# Designing a nanobody against a DUF2155 protein

The target is a DUF2155 domain-containing protein from a Paracoccaceae bacterium. Its binding site spans strands and loops, mixing charged and nonpolar side chains.

Target sequence: MRRLAYIFLTGLLLPGIAFSQASLQGDGAILRSLDTITGRVMDLAMEVGQSTEFKHFEITLEECRFLPENPVKFSYAYVTITDQRDQSALYSAWMISHSPALSAFEHPRFDFWLIRCTTLVPETSNGMEEN

Starting nanobody: QVQLVESGGGLVQAGGSLRLSCAASGSISDYNVMGWYRQAPGKERELVAAIDDDGDTDYADSVKGRFTISRDNAKNTVYLQMNSLKPEDTAVYYCNFADEPKIGGRYTLYDYWGKGTPVTVSS

Co-folded model of the target and the binder:
């Protein structure tokens, strides 16, 4: 009698143990604009890798990273801004949600700053799983 | 330089209408904001309405639904249609032209102001 040992290679699916990681990749960001002449405030919902036209500008969100414990406070977006008419570079820096003044966009009419990174799936557990 | 010529102020009864106009002339950039501010005696100057070169408008809450700003880009002229006027609309109305030239690769903002046109709304 031959016993066939059927070894199932069960890939060990480790639960995604998410202690506080340094940062996670976001799928998008919310930027806030202020028109300093009119006082109008607008939120711009952006996707990573996409460009958005806004007034004189073409704004590209290149990357967004965040800490899941507090994405509003701890978000970091790499943003490029070009002039819509002549395509000249106006801005290229990391925006920091808790310190918007460190790399502020310098323009006489418009201010932009990062509110937070966003994801396609809402962040409900900060990557925590039961163990 | 930009020069501003305002017209259309005056005395009107409550519930009445006035239309203000302001023509801008001189060296004018493609990007700019035109608007109306007002100042009542003893008060600070406040924004009433603004319209940019794209036609985007903004209004003070106190005038929404009663005042309409518009512009004729070919004439560089801004208009303020003021309907359903109230005594609290009494003020000197100032035309503002905020020009946004690009000089040396940088955007700059130059503000120009009209002399003002008085509006009195009697009860």
């Amino acid at each position: 009698m031959r016993r066939l040992a059927y070894i199932f290679l069960t890939g060990l699916l480790l639960p995604g143990i998410a202690f506080s990681q340094a940062s996670l990749q976001g799928d998008g960001a919310i930027l806030r604009s202020l028109d300093t002449i009119t006082g109008r405030v607008m939120d711009l919902a952006m996707e990573v890798g996409q460009s958005t036209e806004f007034k004189h500008f073409e704004i590209t969100l290149e990357e967004c990273r965040f800490l899941p414990e507090n994405p509003v406070k701890f978000s970091y977006a790499y943003v490029t801004i070009t002039d819509q008419r002549d395509q000249s570079a106006l801005y290229s820096a990391w925006m920091i949600s808790h310190s918007p003044a460190l790399s502020a966009f310098e323009h006489p009419r418009f201010d932009f700053w990062l509110i937070r990174c966003t994801t396609l799936v809402p962040e409900t557990s900060n990557g925590m799983e039961e163990n | 330089q930009v020069q501003l010529v305002e017209s259309g102020g005056g005395l009107v009864q409550a519930g009445g209408s006035l239309r203000l106009s302001c023509a801008a002339s001189g060296s004018i950039s493609d990007y700019n904001v035109m608007g109306w501010y007002r100042q009542a005696p003893g008060k600070e100057r406040e924004l009433v309405a603004a319209i940019d070169d794209d036609g985007d408008t903004d209004y003070a809450d106190s005038v929404k639904g009663r005042f309409t700003i518009s512009r004729d880009n070919a004439k560089n002229t801004v208009y303020l249609q003021m309907n359903s006027l109230k005594p609290e609309d009494t003020a000197v109305y100032y035309c503002n032209f905020a020009d946004e030239p690009k000089i040396g690769g940088r955007y700059t903002l130059y503000d120009y102001w009209g002399k003002g046109t008085p509006v009195t709304v009697s009860s």

All structures and binding outcomes here are computational estimates, and none has been measured. Numbering runs sequentially along each chain, not by an antibody scheme. Residues are the binder's unless marked as the target's.

## CDR3 and its neighbours

Problem: I103 and R106, in CDR3, have no steady target contacts. How does I103T/R106I change affinity?

Solution: It probably lowers it. No reliable binding pose emerges, which the contacts do not explain.

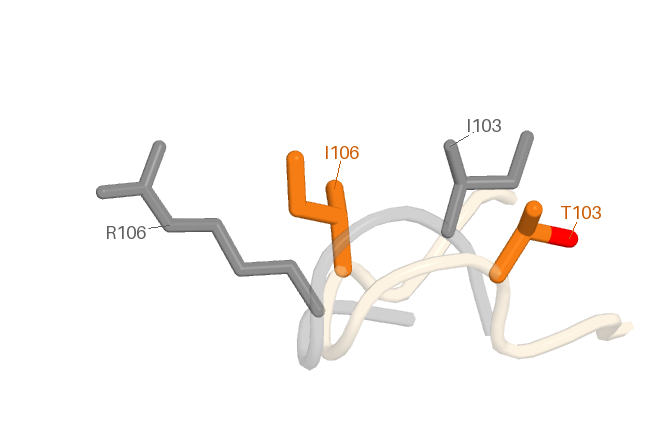
I103T/R106I, with old side chains gray and new ones orange; target residues, blue in other close-ups, are too distant to appear. Only one of the repeated predictions is pictured each time, with dashes for its possible hydrogen bonds; the text goes by what most predictions agree on, which may be fewer bonds.

Problem: In CDR3, E100 hydrogen-bonds to target H56 and salt-bridges target R109, while L109 lies against target I37 and P108. Does E100Y/L109Q make a weaker binder?

Solution: No, a stronger one is predicted, and it becomes the best design so far. Y100 rests on target P108 and R109, and Q109 retains only the proline contact. An aromatic face may suit proline and arginine, though this mutant isolates neither substitution.

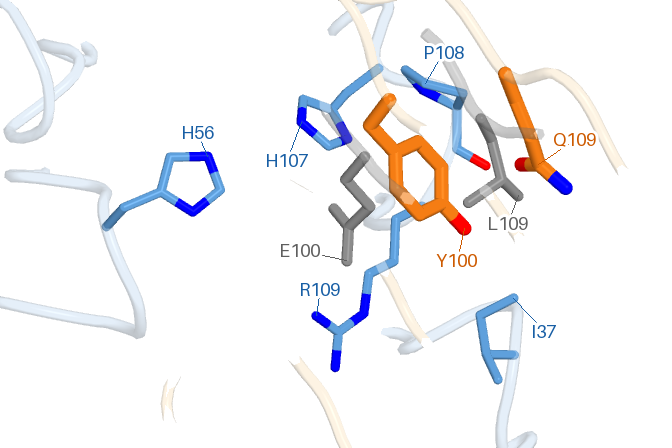
E100Y/L109Q beside target I37, H56, P108 and R109.

Problem: D58, in CDR2, hydrogen-bonds to target T38 and salt-bridges target R40. Does D58Q give the target a stronger partner?

Solution: No, probably an equivalent one, so D58 stays. Q58 still touches target T38, and D56 takes over the salt bridge, perhaps compensating.

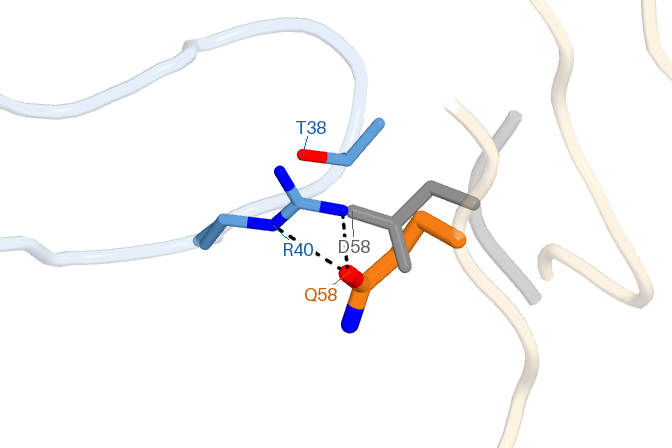
D58Q beside target T38 and R40.

Problem: D30, in CDR1, grazes target R85. Y107, in CDR3, hydrogen-bonds to target D83 and contacts target H107 and P108. Does D30N/Y107L make a better binder?

Solution: No, it is predicted to be far worse, with no dependable pose. Losing the tyrosine's ring and hydroxyl is a plausible cause, but D30N may contribute.

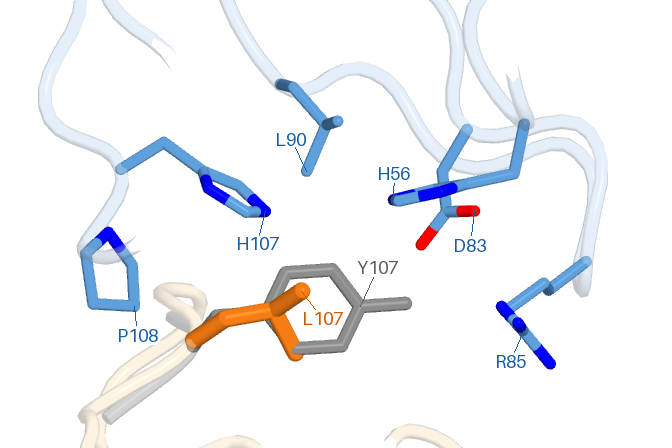
Y107L laid onto the earlier pose, near target D83, H107 and P108.

Problem: D111, in CDR3, makes no lasting target contact. Does D111L hold onto the target as well as before?

Solution: Yes, even better in the model, so it is carried forward. L111 also lacks steady contacts, but Y100 gains target I37 and R106 salt-bridges target E106. The effect may be indirect, through loop shape.

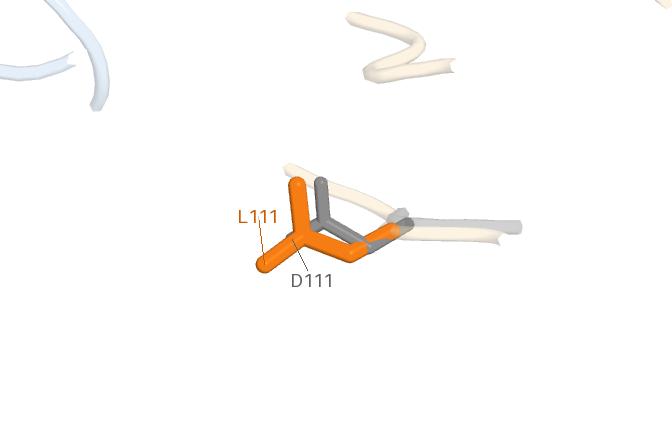
D111L, with no target residue close enough to draw.

## Around the target's basic residues and proline

Problem: D53, in CDR2, salt-bridges target R85. What does D53E do to affinity?

Solution: Nothing meaningful is predicted, and D53 stays. Glutamate makes the same bridge, suggesting that either length serves.

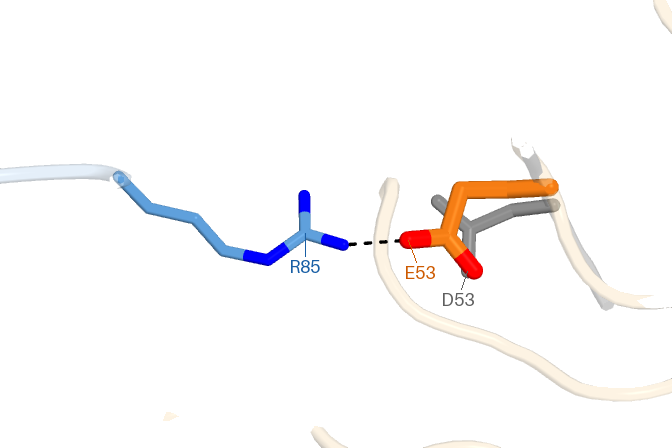
D53E beside target R85.

Problem: In CDR3, Y100 contacts target I37, P108 and R109, while T108 only brushes the proline. How does Y100D/T108K change affinity?

Solution: It probably lowers it sharply. D100 hardly reaches target P108 and R109, K108 remains peripheral, and Y31 loses target H56 and H107. Lost ring packing likely matters, although the lysine's effect is not separated.

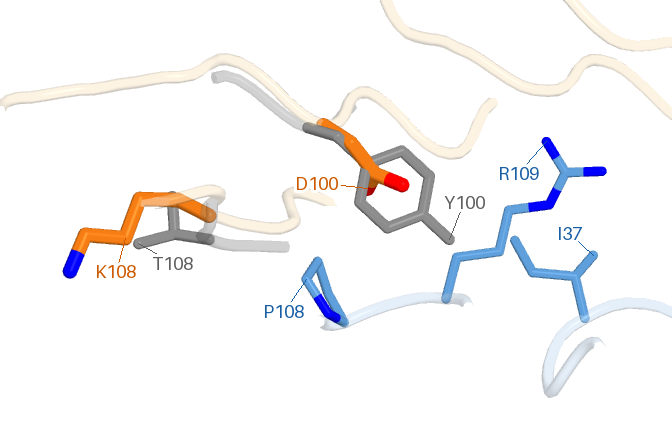
Y100D/T108K beside target I37, P108 and R109.

Problem: D53 pairs with target R85, and R106 with target E106. Does D53W/R106Y make a weaker binder?

Solution: Yes, a much weaker one is expected, and no convincing pose appears. Removing two salt bridges could explain this, as could tryptophan's bulk.

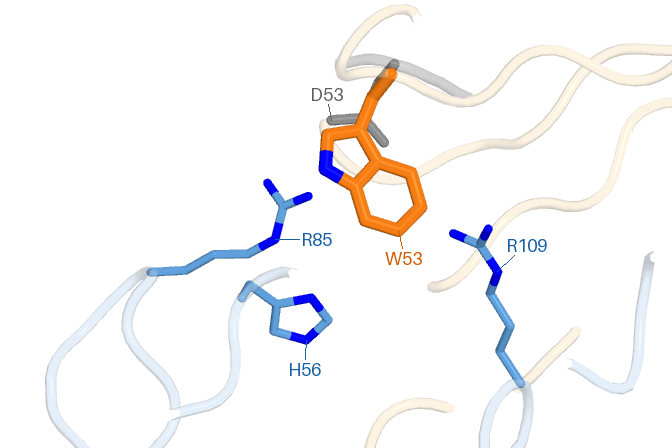
D53W laid onto the earlier pose, near target H56, R85 and R109.

Problem: Y31, in CDR1, sits against target H56, R85 and H107, while D54, in CDR2, salt-bridges that arginine. Does Y31I/D54G give the target a stronger partner?

Solution: No, a far weaker one is predicted, which cannot be placed reliably. The missing ring, the missing charge or glycine's flexibility could each be responsible.

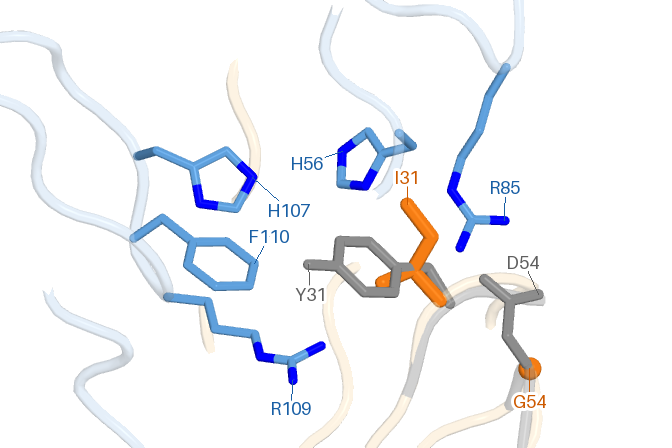
Y31I/D54G laid onto the earlier pose, near target H56, R85 and H107.

Problem: Y31 touches target H56, R85 and H107, and Y100 covers target I37, P108 and R109. Does Y31F/Y100E make a better binder?

Solution: No, a far worse one in the model. F31 has no steady contact, and E100 keeps only target R109. Glutamate probably cannot replace the ring's broad surface, and losing Y31's hydroxyl may add to the cost.

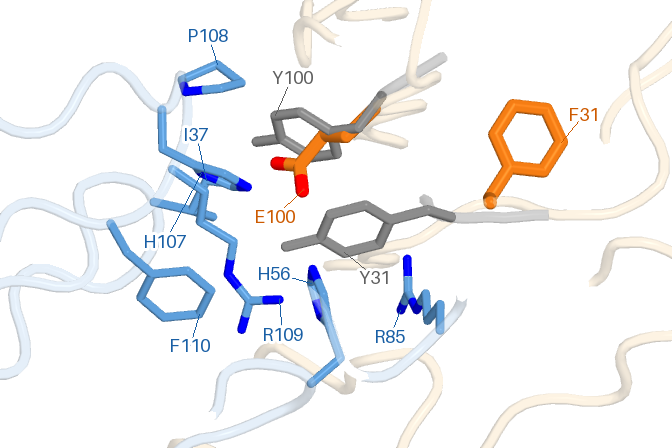
Y31F/Y100E among target I37, H56, R85, P108 and R109.

Problem: Y100N alone replaces the ring lying on target I37, P108 and R109. Does this mutant hold on as well?

Solution: No, it is predicted to hold less well. N100 just skims target I37 and P108, the pose shifts, and Y31 leaves its former partners. This single substitution supports a packing role for Y100.

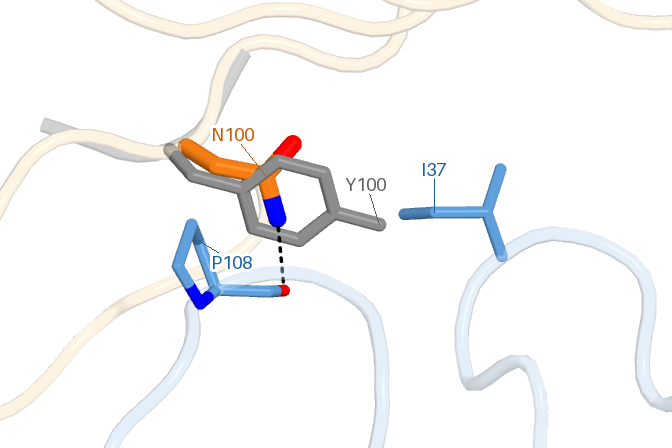
Y100N near target I37 and P108, with the old binder laid onto the new pose.

Problem: D52, in CDR2, salt-bridges target R109, and T108 grazes target P108. What does D52E/T108I do to affinity?

Solution: It raises predicted affinity, and both substitutions join the best design so far. E52 bridges target K55 and R109, Y31 gains a hydrogen bond to that arginine, and I108 still makes little contact. Glutamate's longer reach is a plausible reason, but T108I may also help.

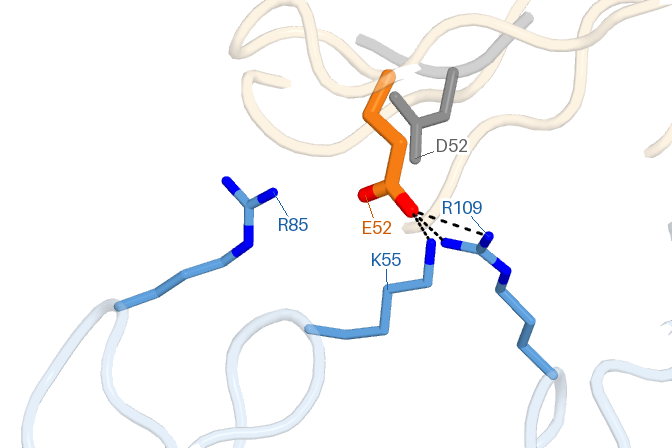
D52E beside target K55, R85 and R109.

## Around the target's histidines and acidic patch

Problem: Y31 now contacts target H56 and R85 and hydrogen-bonds to target R109. How does Y31D change affinity?

Solution: It probably lowers it. D31 hydrogen-bonds to target H56 and salt-bridges target R85, while D56 loses target K55. The new polar contacts apparently cannot make up for the tyrosine.

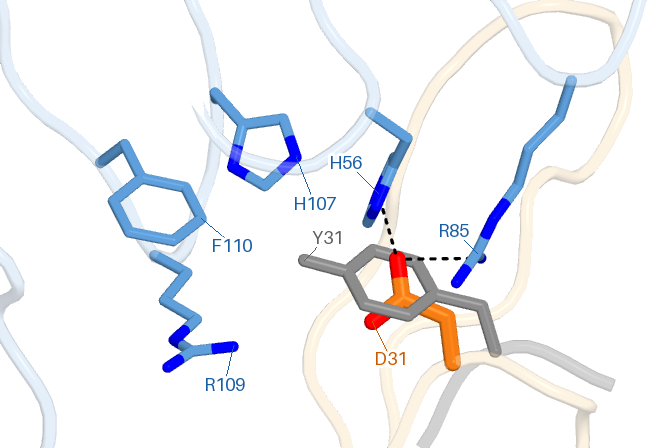
Y31D beside target H56, R85 and R109.

Problem: Y107 hydrogen-bonds to target D83 and rests against it and target P108. Does Y107A make a weaker binder?

Solution: Yes, weaker by prediction. A107 keeps only the proline contact, suggesting that reaching target D83 matters.

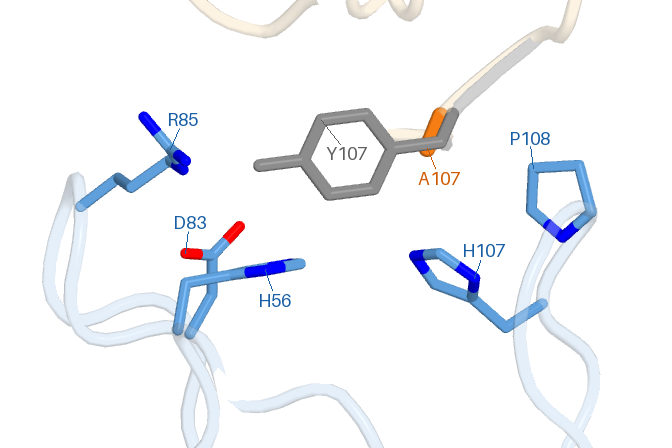
Y107A beside target D83, H107 and P108.

Problem: Y31 engages target H56, R85 and R109, while Y107 spans target D83 and P108. Does Y31F/Y107T give the target a stronger partner?

Solution: No, probably a weaker one. F31 nestles against target H56, R85, H107 and F110, and T107 hydrogen-bonds to target R85 while retaining the proline. Both tyrosine hydrogen bonds disappear, however, as does D53's salt bridge, which may outweigh the gains.

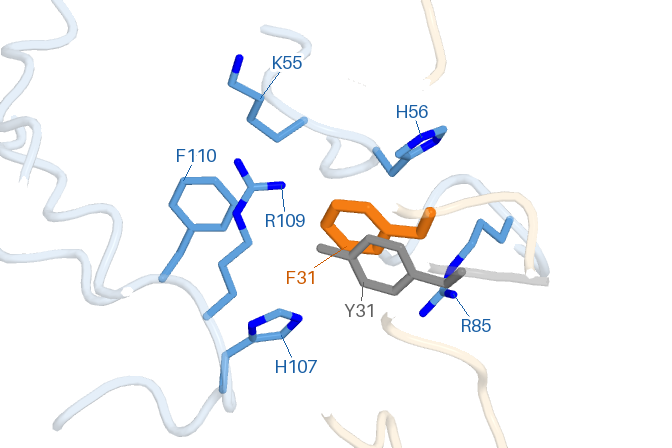
Y31F among target H56, R85, H107 and F110.

Problem: In CDR3, A98 lightly touches target I37, while K102 salt-bridges target D83 and D86 and hydrogen-bonds to target S88. Does A98F/K102T make a better binder?

Solution: No, a far worse one is predicted. F98 lies against target I37, but T102 finds no steady partner. Losing the lysine's network is the likely cause, though the bulkier F98 may share responsibility.

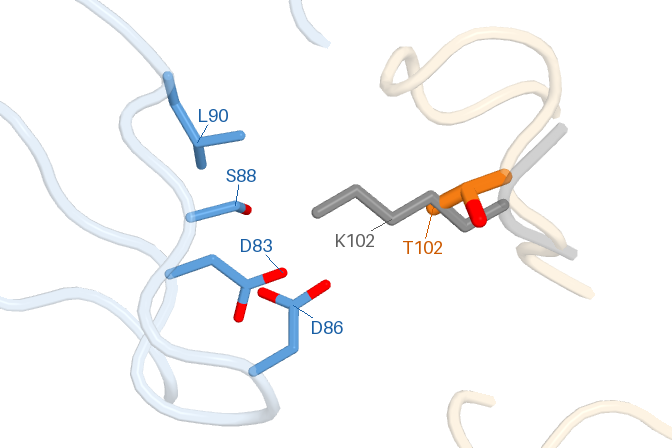
K102T beside target D83, D86, S88 and L90.

## The whole interface

The best design overall carries D52E/E100Y/T108I/L109Q/D111L and is predicted to bind far better than the start, with a confidently modelled interface.

Final sequence: QVQLVESGGGLVQAGGSLRLSCAASGSISDYNVMGWYRQAPGKERELVAAIEDDGDTDYADSVKGRFTISRDNAKNTVYLQMNSLKPEDTAVYYCNFADYPKIGGRYIQYLYWGKGTPVTVSS

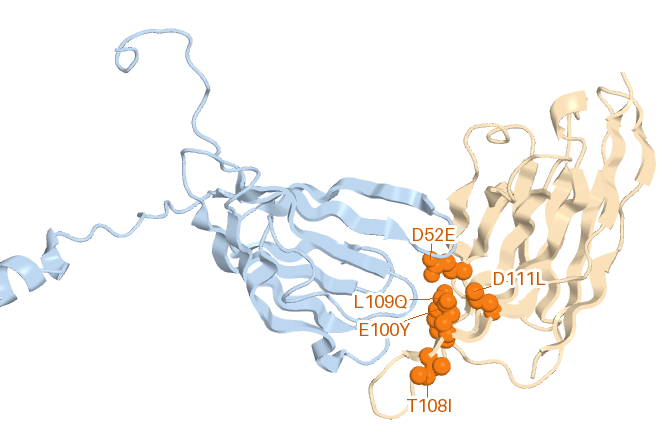
The final complex, with the target pale blue, the binder pale orange and substituted side chains as orange spheres.

The predictions favor tyrosines at three binder positions: Y31 against target H56, R85 and R109, Y100 on target P108 and R109, and Y107 between target D83 and P108. Around them, they favor complementary charges: E52 facing target K55 and R109, either acid at 53 facing target R85, and K102 facing target D83 and D86. Position 58 tolerates glutamine, and leucine is preferred to aspartate at 111 despite making no steady contact. I108 and Q109 are supported only as members of pairs.

The predictions discourage replacing those tyrosines with smaller side chains, even ones that form new polar contacts. Less certainly, because the evidence comes from double mutants, they also discourage removing the charges at 53, 54, 102 and 106.